The target was the cation efflux protein cytoplasmic domain-containing protein from Bacillota.

Target sequence: MDPIITDDEEVNRLKKMTEEIVTNIDQRFTIHDFRIVKGETHTNLIFDVVVPAELDVPATKLIHRIEKAIKAEDPNYYPVITVDKNYVSTCINETI

Starting nanobody, numbered sequentially along the chain: EVQLVESGGGLVEAGGSLRLSCVASGLTDLNLYEAWFRQVPGQEREFVSHINTITDSTYYADSVKGRFTISRDNAKNAMYLQMNELKPDDTAVYYCAALDLLTLRRRGGRTFAFWGQGTQVTVSS

A model of the two together, with the target as the first chain:
Amino acid sequence: MDPIITDDEEVNRLKKMTEEIVTNIDQRFTIHDFRIVKGETHTNLIFDVVVPAELDVPATKLIHRIEKAIKAEDPNYYPVITVDKNYVSTCINETI
Amino acid sequence: EVQLVESGGGLVEAGGSLRLSCVASGLTDLNLYEAWFRQVPGQEREFVSHINTITDSTYYADSVKGRFTISRDNAKNAMYLQMNELKPDDTAVYYCAALDLLTLRRRGGRTFAFWGQGTQVTVSS
């Protein structure tokens, strides 16, 4: 088998780490379109964070806090984060 | 150096109100939860309330829900506990505490990392 299995393991590990960081902030947060771009000394972690539409949190505040948490894990990680709002109904209208 | 300083405790008659304050310095951008705990001598510390510093979501122990309100002032780096309809059972030393994302992730639990010195609240009948 190709070294692709090893790369998949690293992507999955970093995705799981990132999921844990965002769910520690709020259990309703999810991440989407997670991918990495590895350089010689730096690894970019590129992803969207989806938050409930009713949350009134400035995207810049959230991005800053997630970025600091990821950097605390490894200063060579460079997150590139987009914050999206989830307008699809969650708890209130789940029976529909 | 992280410092948490409580104030606003005192003596109050049952049914009365008090507002506690906690002013923090030295907390980093990784700070996630700020909380109030209370302790009666000879007993373990009891959780009272917490607030998420990122989302402003709040949570209360059942014994205080509907009577106590936690809030924050981000500009002053201050946290408050408005205590209404006080009962003699609310008598305790009240502590503010803080938990950051790094500690939460490393320990896997809600062992708060920073604590104030406490302020006495006494509710007379």
């Amino acid at each position: 088998m190709d070294p692709i299995i090893t790369d998949d393991e690293e992507v999955n590990r970093l995705k799981k780490m990132t999921e844990e960081i965002v769910t520690n902030i709020d259990q309703r947060f999810t991440i989407h379109d997670f991918r990495i771009v590895k350089g010689e000394t730096h690894t970019n972690l590129i992803f969207d964070v989806v938050v409930p539409a009713e949350l009134d949190v400035p995207a810049t505040k959230l991005i800053h806090r997630i970025e600091k948490a990821i950097k605390a894990e490894d200063p060579n990680y460079y997150p590139v984060i987009t914050v999206d709002k989830n307008y699809v109904s969650t708890c209130i209208n789940e029976t529909i | 150096e992280v410092q948490l300083v409580e104030s606003g405790g005192g003596l109050v008659e049952a049914g009365g109100s008090l507002r506690l304050s906690c002013v923090a310095s030295g907390l980093t951008d990784l700070n996630l939860y700020e909380a109030w705990f209370r302790q009666v001598p000879g007993q373990e510390r009891e959780f009272v309330s917490h607030i998420n510093t990122i989302t402003d979501s709040t949570y209360y122990a059942d014994s205080v829900k509907g009577r106590f309100t936690i809030s924050r002032d981000n500009a002053k780096n201050a946290m408050y506990l408005q205590m209404n309809e006080l009962k003699p059972d609310d008598t305790a030393v009240y502590y503010c505490a803080a938990l950051d994302l790094l500690t939460l992730r490393r320990r896997g639990g809600r062992t708060f990392a920073f604590w104030g010195q406490g302020t006495q609240v006494t509710v007379s009948s």

Every structure and binding outcome here was computed by a model, and none was measured.

## Candidate 1: Leu101

We begin with leucine 101 to proline, in the binder's CDR3: predicted binding dropped. The leucine had rested against Asn24 and Ile25 on a target helix, whereas proline only grazed the target's Arg65. Proline is short and restricts the backbone, so it probably could not fill the same space. The starting design remained the template, the best design so far, against which each candidate was judged.

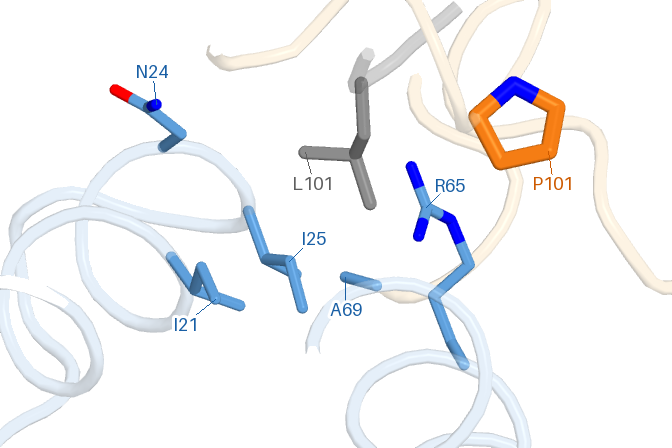
Leucine 101 to proline near the target's Asn24, Ile25 and Arg65, with the old side chain in gray, the new one in orange and target residues in blue. Throughout, dashed lines are the polar contacts of just the one model drawn; the text goes by what most predictions agree on, which may be fewer bonds.

## Candidate 2: Arg105

Arginine 105 to tryptophan, also in CDR3, was a probable impairment in the model. Arginine had formed salt bridges with the target's Glu20 and Glu73. Tryptophan lay against both, reached the target's Met17 and Ile21, and hydrogen-bonded to Glu73. Broader contact did not pay here, perhaps because a bulky neutral ring covered acidic groups without balancing their charge. The template was unchanged.

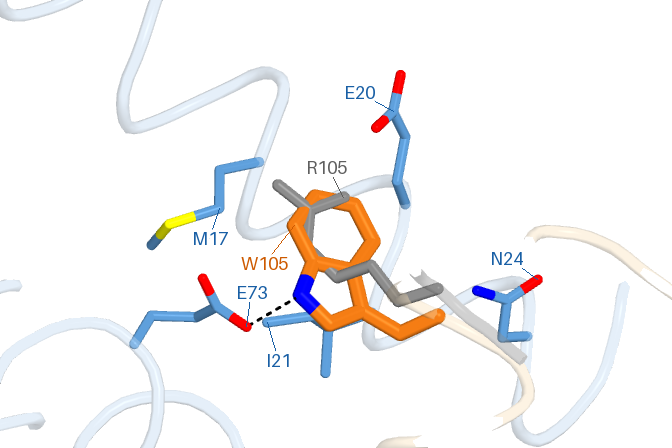
Arginine 105 to tryptophan, with the target's Met17, Glu20, Ile21 and Glu73.

## Candidate 3: Leu30

For leucine 30 to methionine, in CDR1, the model expected binding to rise. Leucine had touched the target's Lys68 and Ala69, while methionine lay along Arg65 and Lys68. Its flexible, unbranched chain may have fitted better against the hydrocarbon stems of those basic residues. Next door, the binder's Asp29 gained a salt bridge to the target's Lys68, and in CDR2, Thr55 picked up the target's Asp26 and Phe29. This candidate became the template.

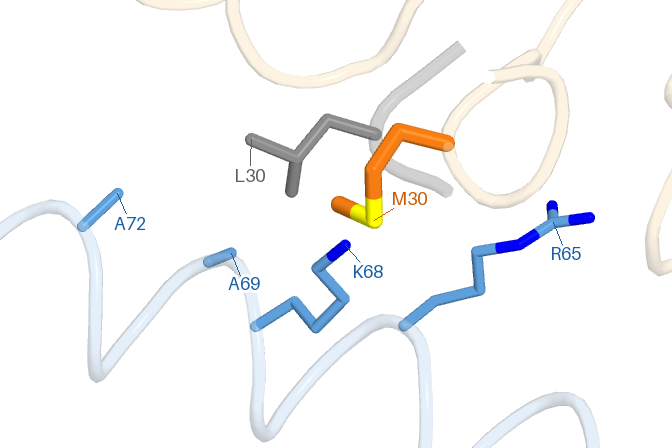
Leucine 30 to methionine, beside the target's Arg65, Lys68 and Ala69.

## Candidate 4: Thr28 and Leu104

With threonine 28 to tyrosine in CDR1 and leucine 104 to asparagine in CDR3, the binder was predicted to grip less tightly. Thr28 had just brushed the target's Arg65, and tyrosine found no lasting partner. At position 104, a nonpolar contact with the target's Asn24 became a hydrogen bond, which may have gained little because both amides could already bond to water. The binder's Met30 also came off the target's Arg65. Neither edit could be blamed alone, and neither was kept.

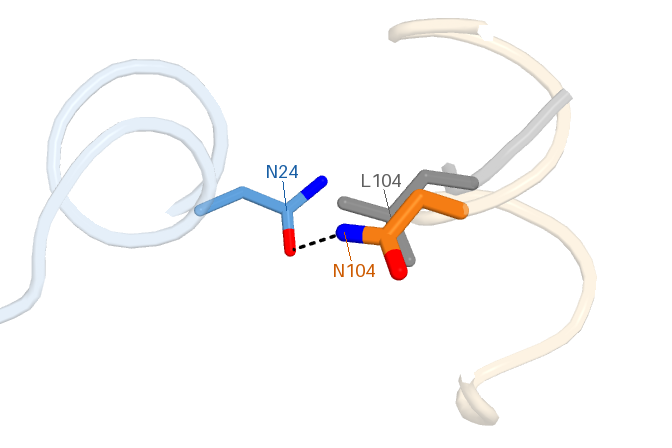
Leucine 104 to asparagine, next to the target's Asn24.

## Candidate 5: Arg105

The arginine 105 to isoleucine variant bound about the same, by prediction. In the current template, arginine touched the target's Ile21, hydrogen-bonded to Asn24 and paired with Glu73. Isoleucine gave up those polar bonds but nestled against Ile21 and Asn24. So the positive charge seemed dispensable when a compact hydrophobic side chain took its place. With no gain, the template kept arginine.

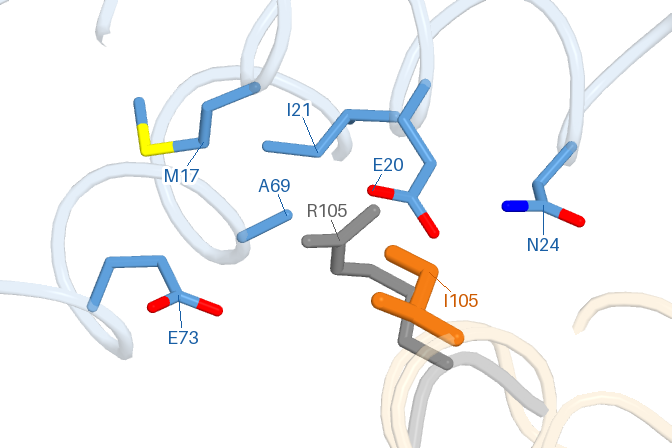
Arginine 105 to isoleucine, with the target's Ile21, Asn24 and Glu73.

## Candidate 6: Leu101

With leucine 101 to valine, binding dropped sharply, according to the model. Leucine had spanned the target's Ile25 and Ala69, on separate helices, and valine reached only Ala69. The binder's Met30 and Leu102 also lost their respective contacts with the target's Arg65 and Ala69. Valine is just one carbon smaller, but like proline it missed Ile25, which suggested that reach mattered as well as hydrophobicity. Leucine stayed.

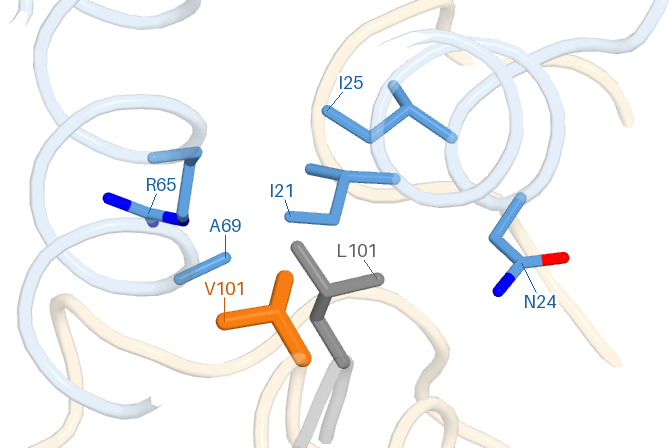
Leucine 101 to valine, with the target's Ile25 and Ala69.

## Candidate 7: Thr53 and Thr55

Threonine 53 to glutamine and threonine 55 to tyrosine, both in CDR2, amounted to a probable severe impairment. Thr53 had hydrogen-bonded to the target's Arg65 and, through a backbone bond, to Lys61. Thr55 had sat among the target's loop residues Asp26, Phe29 and Leu55. The model could not place this variant reliably, so there were no new contacts to interpret. Crowding by the larger side chains was plausible, but could not be pinned on either. Both edits were discarded.

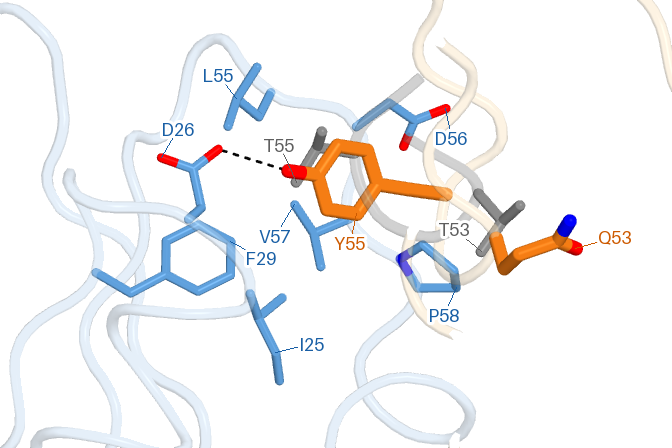
Threonine 55 to tyrosine and threonine 53 to glutamine, with the target's Ile25, Asp26, Phe29 and Leu55.

## Candidate 8: Leu104 and Arg105

For leucine 104 to phenylalanine together with arginine 105 to threonine, the model expected binding to fall. Phenylalanine leaned on the target's Asn24, as leucine had. Threonine kept a hydrogen bond to Asn24 but lost the target's Ile21 and Glu73. Isoleucine had managed without Glu73 while retaining Ile21, so losing both may have been the cost, although phenylalanine could have contributed. The template stood.

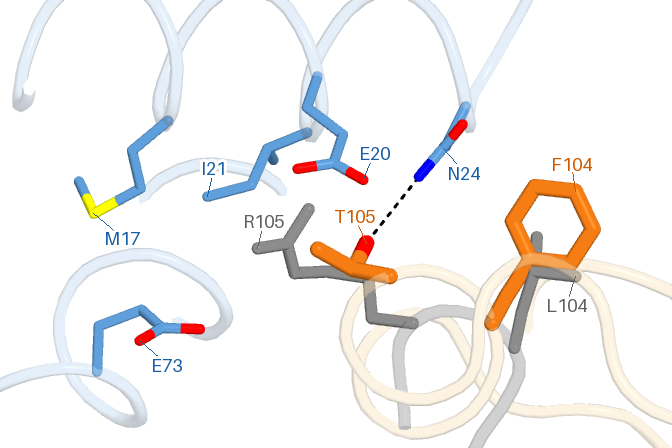
Arginine 105 to threonine and leucine 104 to phenylalanine, near the target's Ile21, Asn24 and Glu73.

## Candidate 9: Asp29

The aspartate 29 to proline form of the binder had a far weaker predicted grip. From CDR1, aspartate had hydrogen-bonded to the target's His64, made a backbone hydrogen bond with Arg65 and formed a salt bridge with Lys68. Proline held on to none of them. It has neither a charge nor a backbone amide hydrogen, and it may also have reshaped the loop. An acid appeared well matched to this basic helix face, and aspartate stayed.

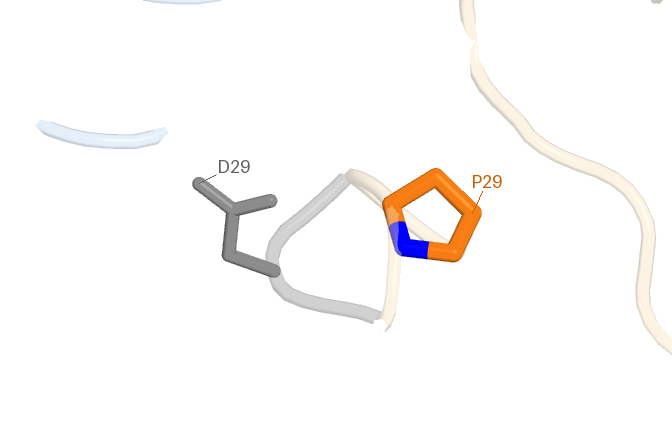
Aspartate 29 to proline, with the old binder laid onto the new pose and no target residue close enough to draw.

## Candidate 10: Ser57

For the serine 57 to glycine variant, in CDR2, modelled binding was essentially no different. Serine had hydrogen-bonded to Arg28 in a target loop, and glycine made no persistent contact. That bond apparently added little, perhaps because water could replace it. The binder's Thr55 also let go of the target's Leu55, as it had in candidate 5, again without a clear penalty. The template retained serine.

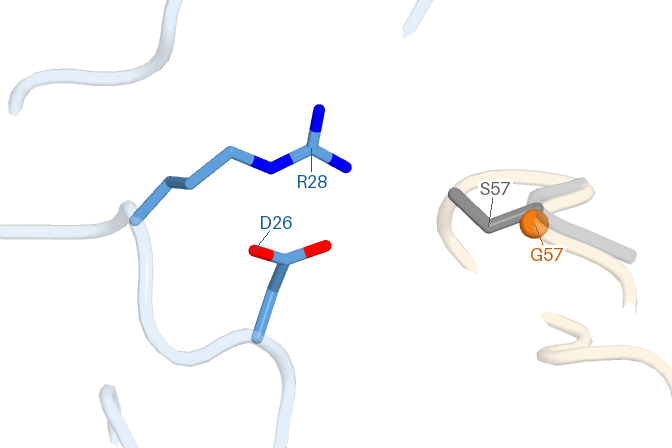
Serine 57 to glycine, beside the target's Asp26 and Arg28.

## Candidate 11: Thr55

With threonine 55 to leucine, binding dropped in the model. The new side chain still met the target's Asp26 and Phe29 but traded the target's Leu55 for Val57. Elsewhere, the binder's Ser57 lost the target's Arg28, and its Leu102 lost Ala69. Since the Arg28 bond had just proved expendable in the predictions, a likelier explanation was that the larger, wholly nonpolar residue sat less well beside Asp26. The edit was set aside.

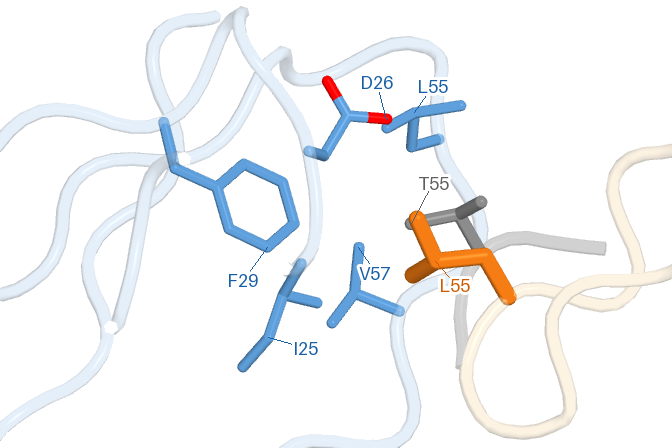
Threonine 55 to leucine, among the target's Asp26, Phe29, Leu55 and Val57.

## Candidate 12: Asn31 and Ile54

Asparagine 31 to isoleucine in CDR1, combined with isoleucine 54 to valine in CDR2, was a probable setback for binding. Position 31 kept its backbone hydrogen bond with the target's Arg65, and valine still touched the target's Ile25 and Arg65. The losses lay elsewhere, including the binder's Met30 against Arg65 and the bond from its Arg105 to the target's Asn24. Valine may have filled its space less snugly, but the edits were not tested separately. Neither went forward.

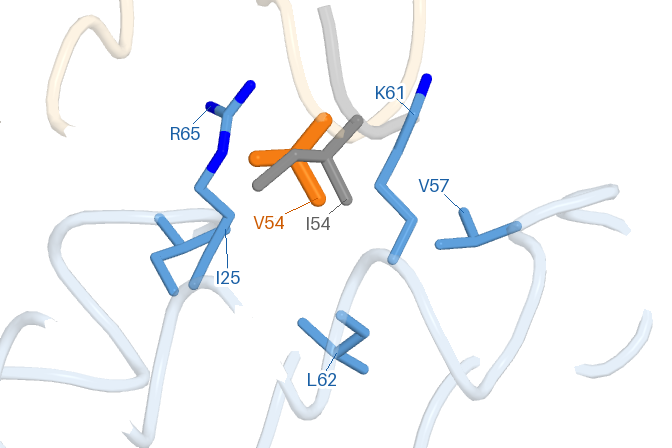
Isoleucine 54 to valine, with the target's Ile25, Leu62 and Arg65.

## Candidate 13: Thr55

For threonine 55 to isoleucine, the model expected weaker binding. Isoleucine touched the target's Asp26 and Val57 but lost Phe29 and Leu55. It branches like threonine, yet is larger and lacks the hydroxyl. Taken with the leucine result, this suggested that the site preferred something small and partly polar. Threonine remained in the template.

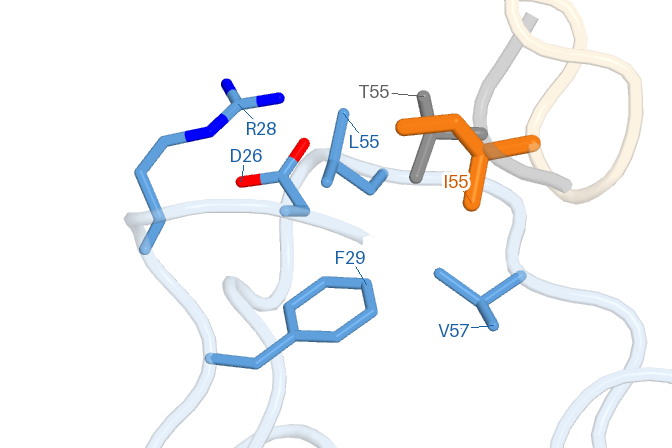
Threonine 55 to isoleucine, with the target's Asp26, Phe29, Leu55 and Val57.

## Candidate 14: Arg110

The arginine 110 to methionine form, altered in CDR3, was predicted to grip more tightly. Neither side chain made sustained contact with the target, although the binder's Ile54 gained a contact with the target's Lys61. The contacts did not really explain this result, and an indirect effect through loop shape or overall charge was only a possibility. This candidate, carrying Met30 and Met110, became the template.

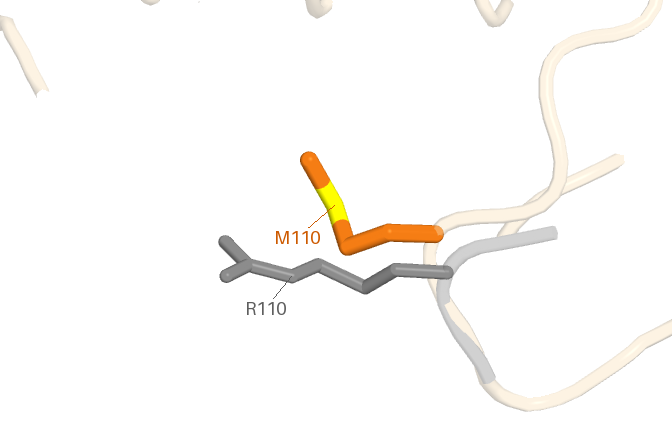
Arginine 110 to methionine, with no target residue close enough to draw.

## Candidate 15: Asn31 and Thr53

The variant with asparagine 31 to leucine and threonine 53 to isoleucine bound better, by the model's account. Leu31 preserved the backbone hydrogen bond with the target's Arg65. Ile53 only skimmed Arg65, and the backbone bond that Thr53 had made with the target's Lys61 disappeared. The binder's Asn74 also lost a hydrogen bond to Lys61, while its Arg72 no longer sat near that like charge.

Relief of repulsion may have helped, but the same separation had occurred in candidates 9 and 11, which fared worse. The contacts left the gain largely unexplained, and neither edit could claim it alone. Both entered the template.

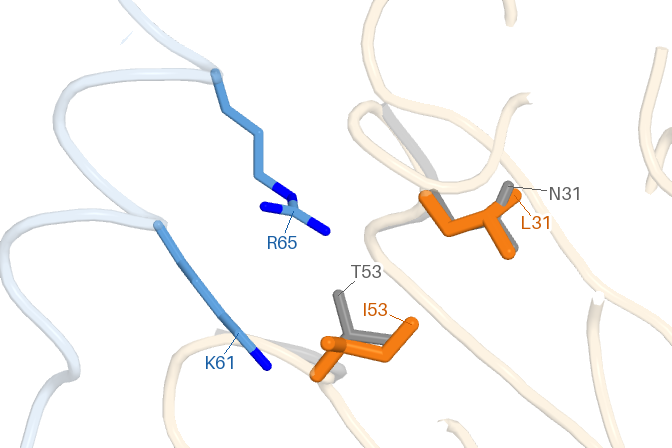
Asparagine 31 to leucine and threonine 53 to isoleucine, with the target's Lys61 and Arg65.

## Candidate 16: Leu101

With leucine 101 to arginine, predicted binding dropped steeply. In this template, leucine lay against the target's Asn24, Ile25 and Arg65. The arginine variant yielded no trustworthy bound arrangement. Presumably a long, charged side chain was a poor match for a spot lined by Ile25 and bordered by another arginine. The template kept leucine.

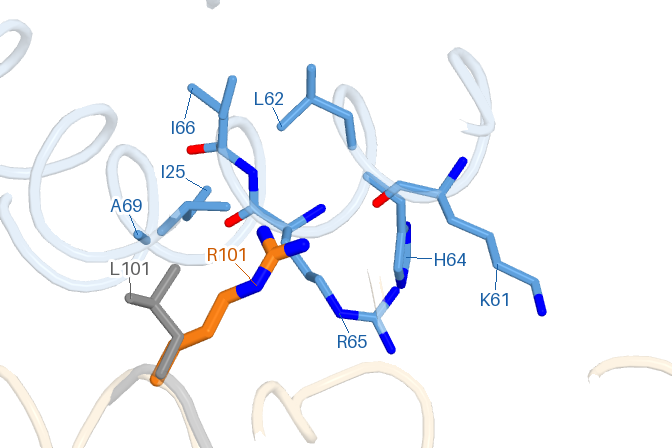
Leucine 101 to arginine, with the variant laid onto the earlier design's pose near the target's Ile25, Arg65 and Ala69.

## The resulting design and what the predictions favored

The best design overall was candidate 15, which carried leucine 30 to methionine, asparagine 31 to leucine, threonine 53 to isoleucine and arginine 110 to methionine. Its predicted binding was far better than that of the start, and its interface was modelled with confidence.

Final sequence: EVQLVESGGGLVEAGGSLRLSCVASGLTDMLLYEAWFRQVPGQEREFVSHINIITDSTYYADSVKGRFTISRDNAKNAMYLQMNELKPDDTAVYYCAALDLLTLRRRGGMTFAFWGQGTQVTVSS

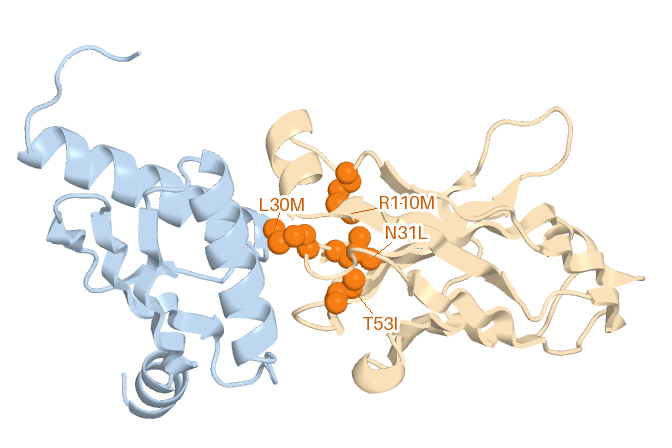
The whole final complex, with the target in pale blue, the binder in pale orange and the side chains that differ from the start as orange spheres.

The predictions favored a nonpolar core around the target's Ile25, supplied by the binder's Leu32, Ile54 and Leu101. Position 101 needed leucine's reach, and every replacement tried there fared worse. Alongside, the binder's Asn52 hydrogen-bonded to the backbone of Ile25, Leu102 covered the target's Ala69 and Ala72, and Leu104 rested on Asn24.

Against the target's His64, Arg65 and Lys68, the model favored an acid at binder position 29 and a flexible methionine at 30. It preferred a small threonine at 55, facing the target's Asp26 and Phe29, and accepted either arginine or isoleucine at 105, against Ile21 and Asn24. Methionine at 110, and leucine at 31 paired with isoleucine at 53, were favored for less evident reasons, while the serine at 57 was optional.

The binder changes to avoid, on these predictions, were proline at 29 or 101, a shorter or positively charged residue at 101, larger hydrophobic side chains at 55, and tryptophan at 105.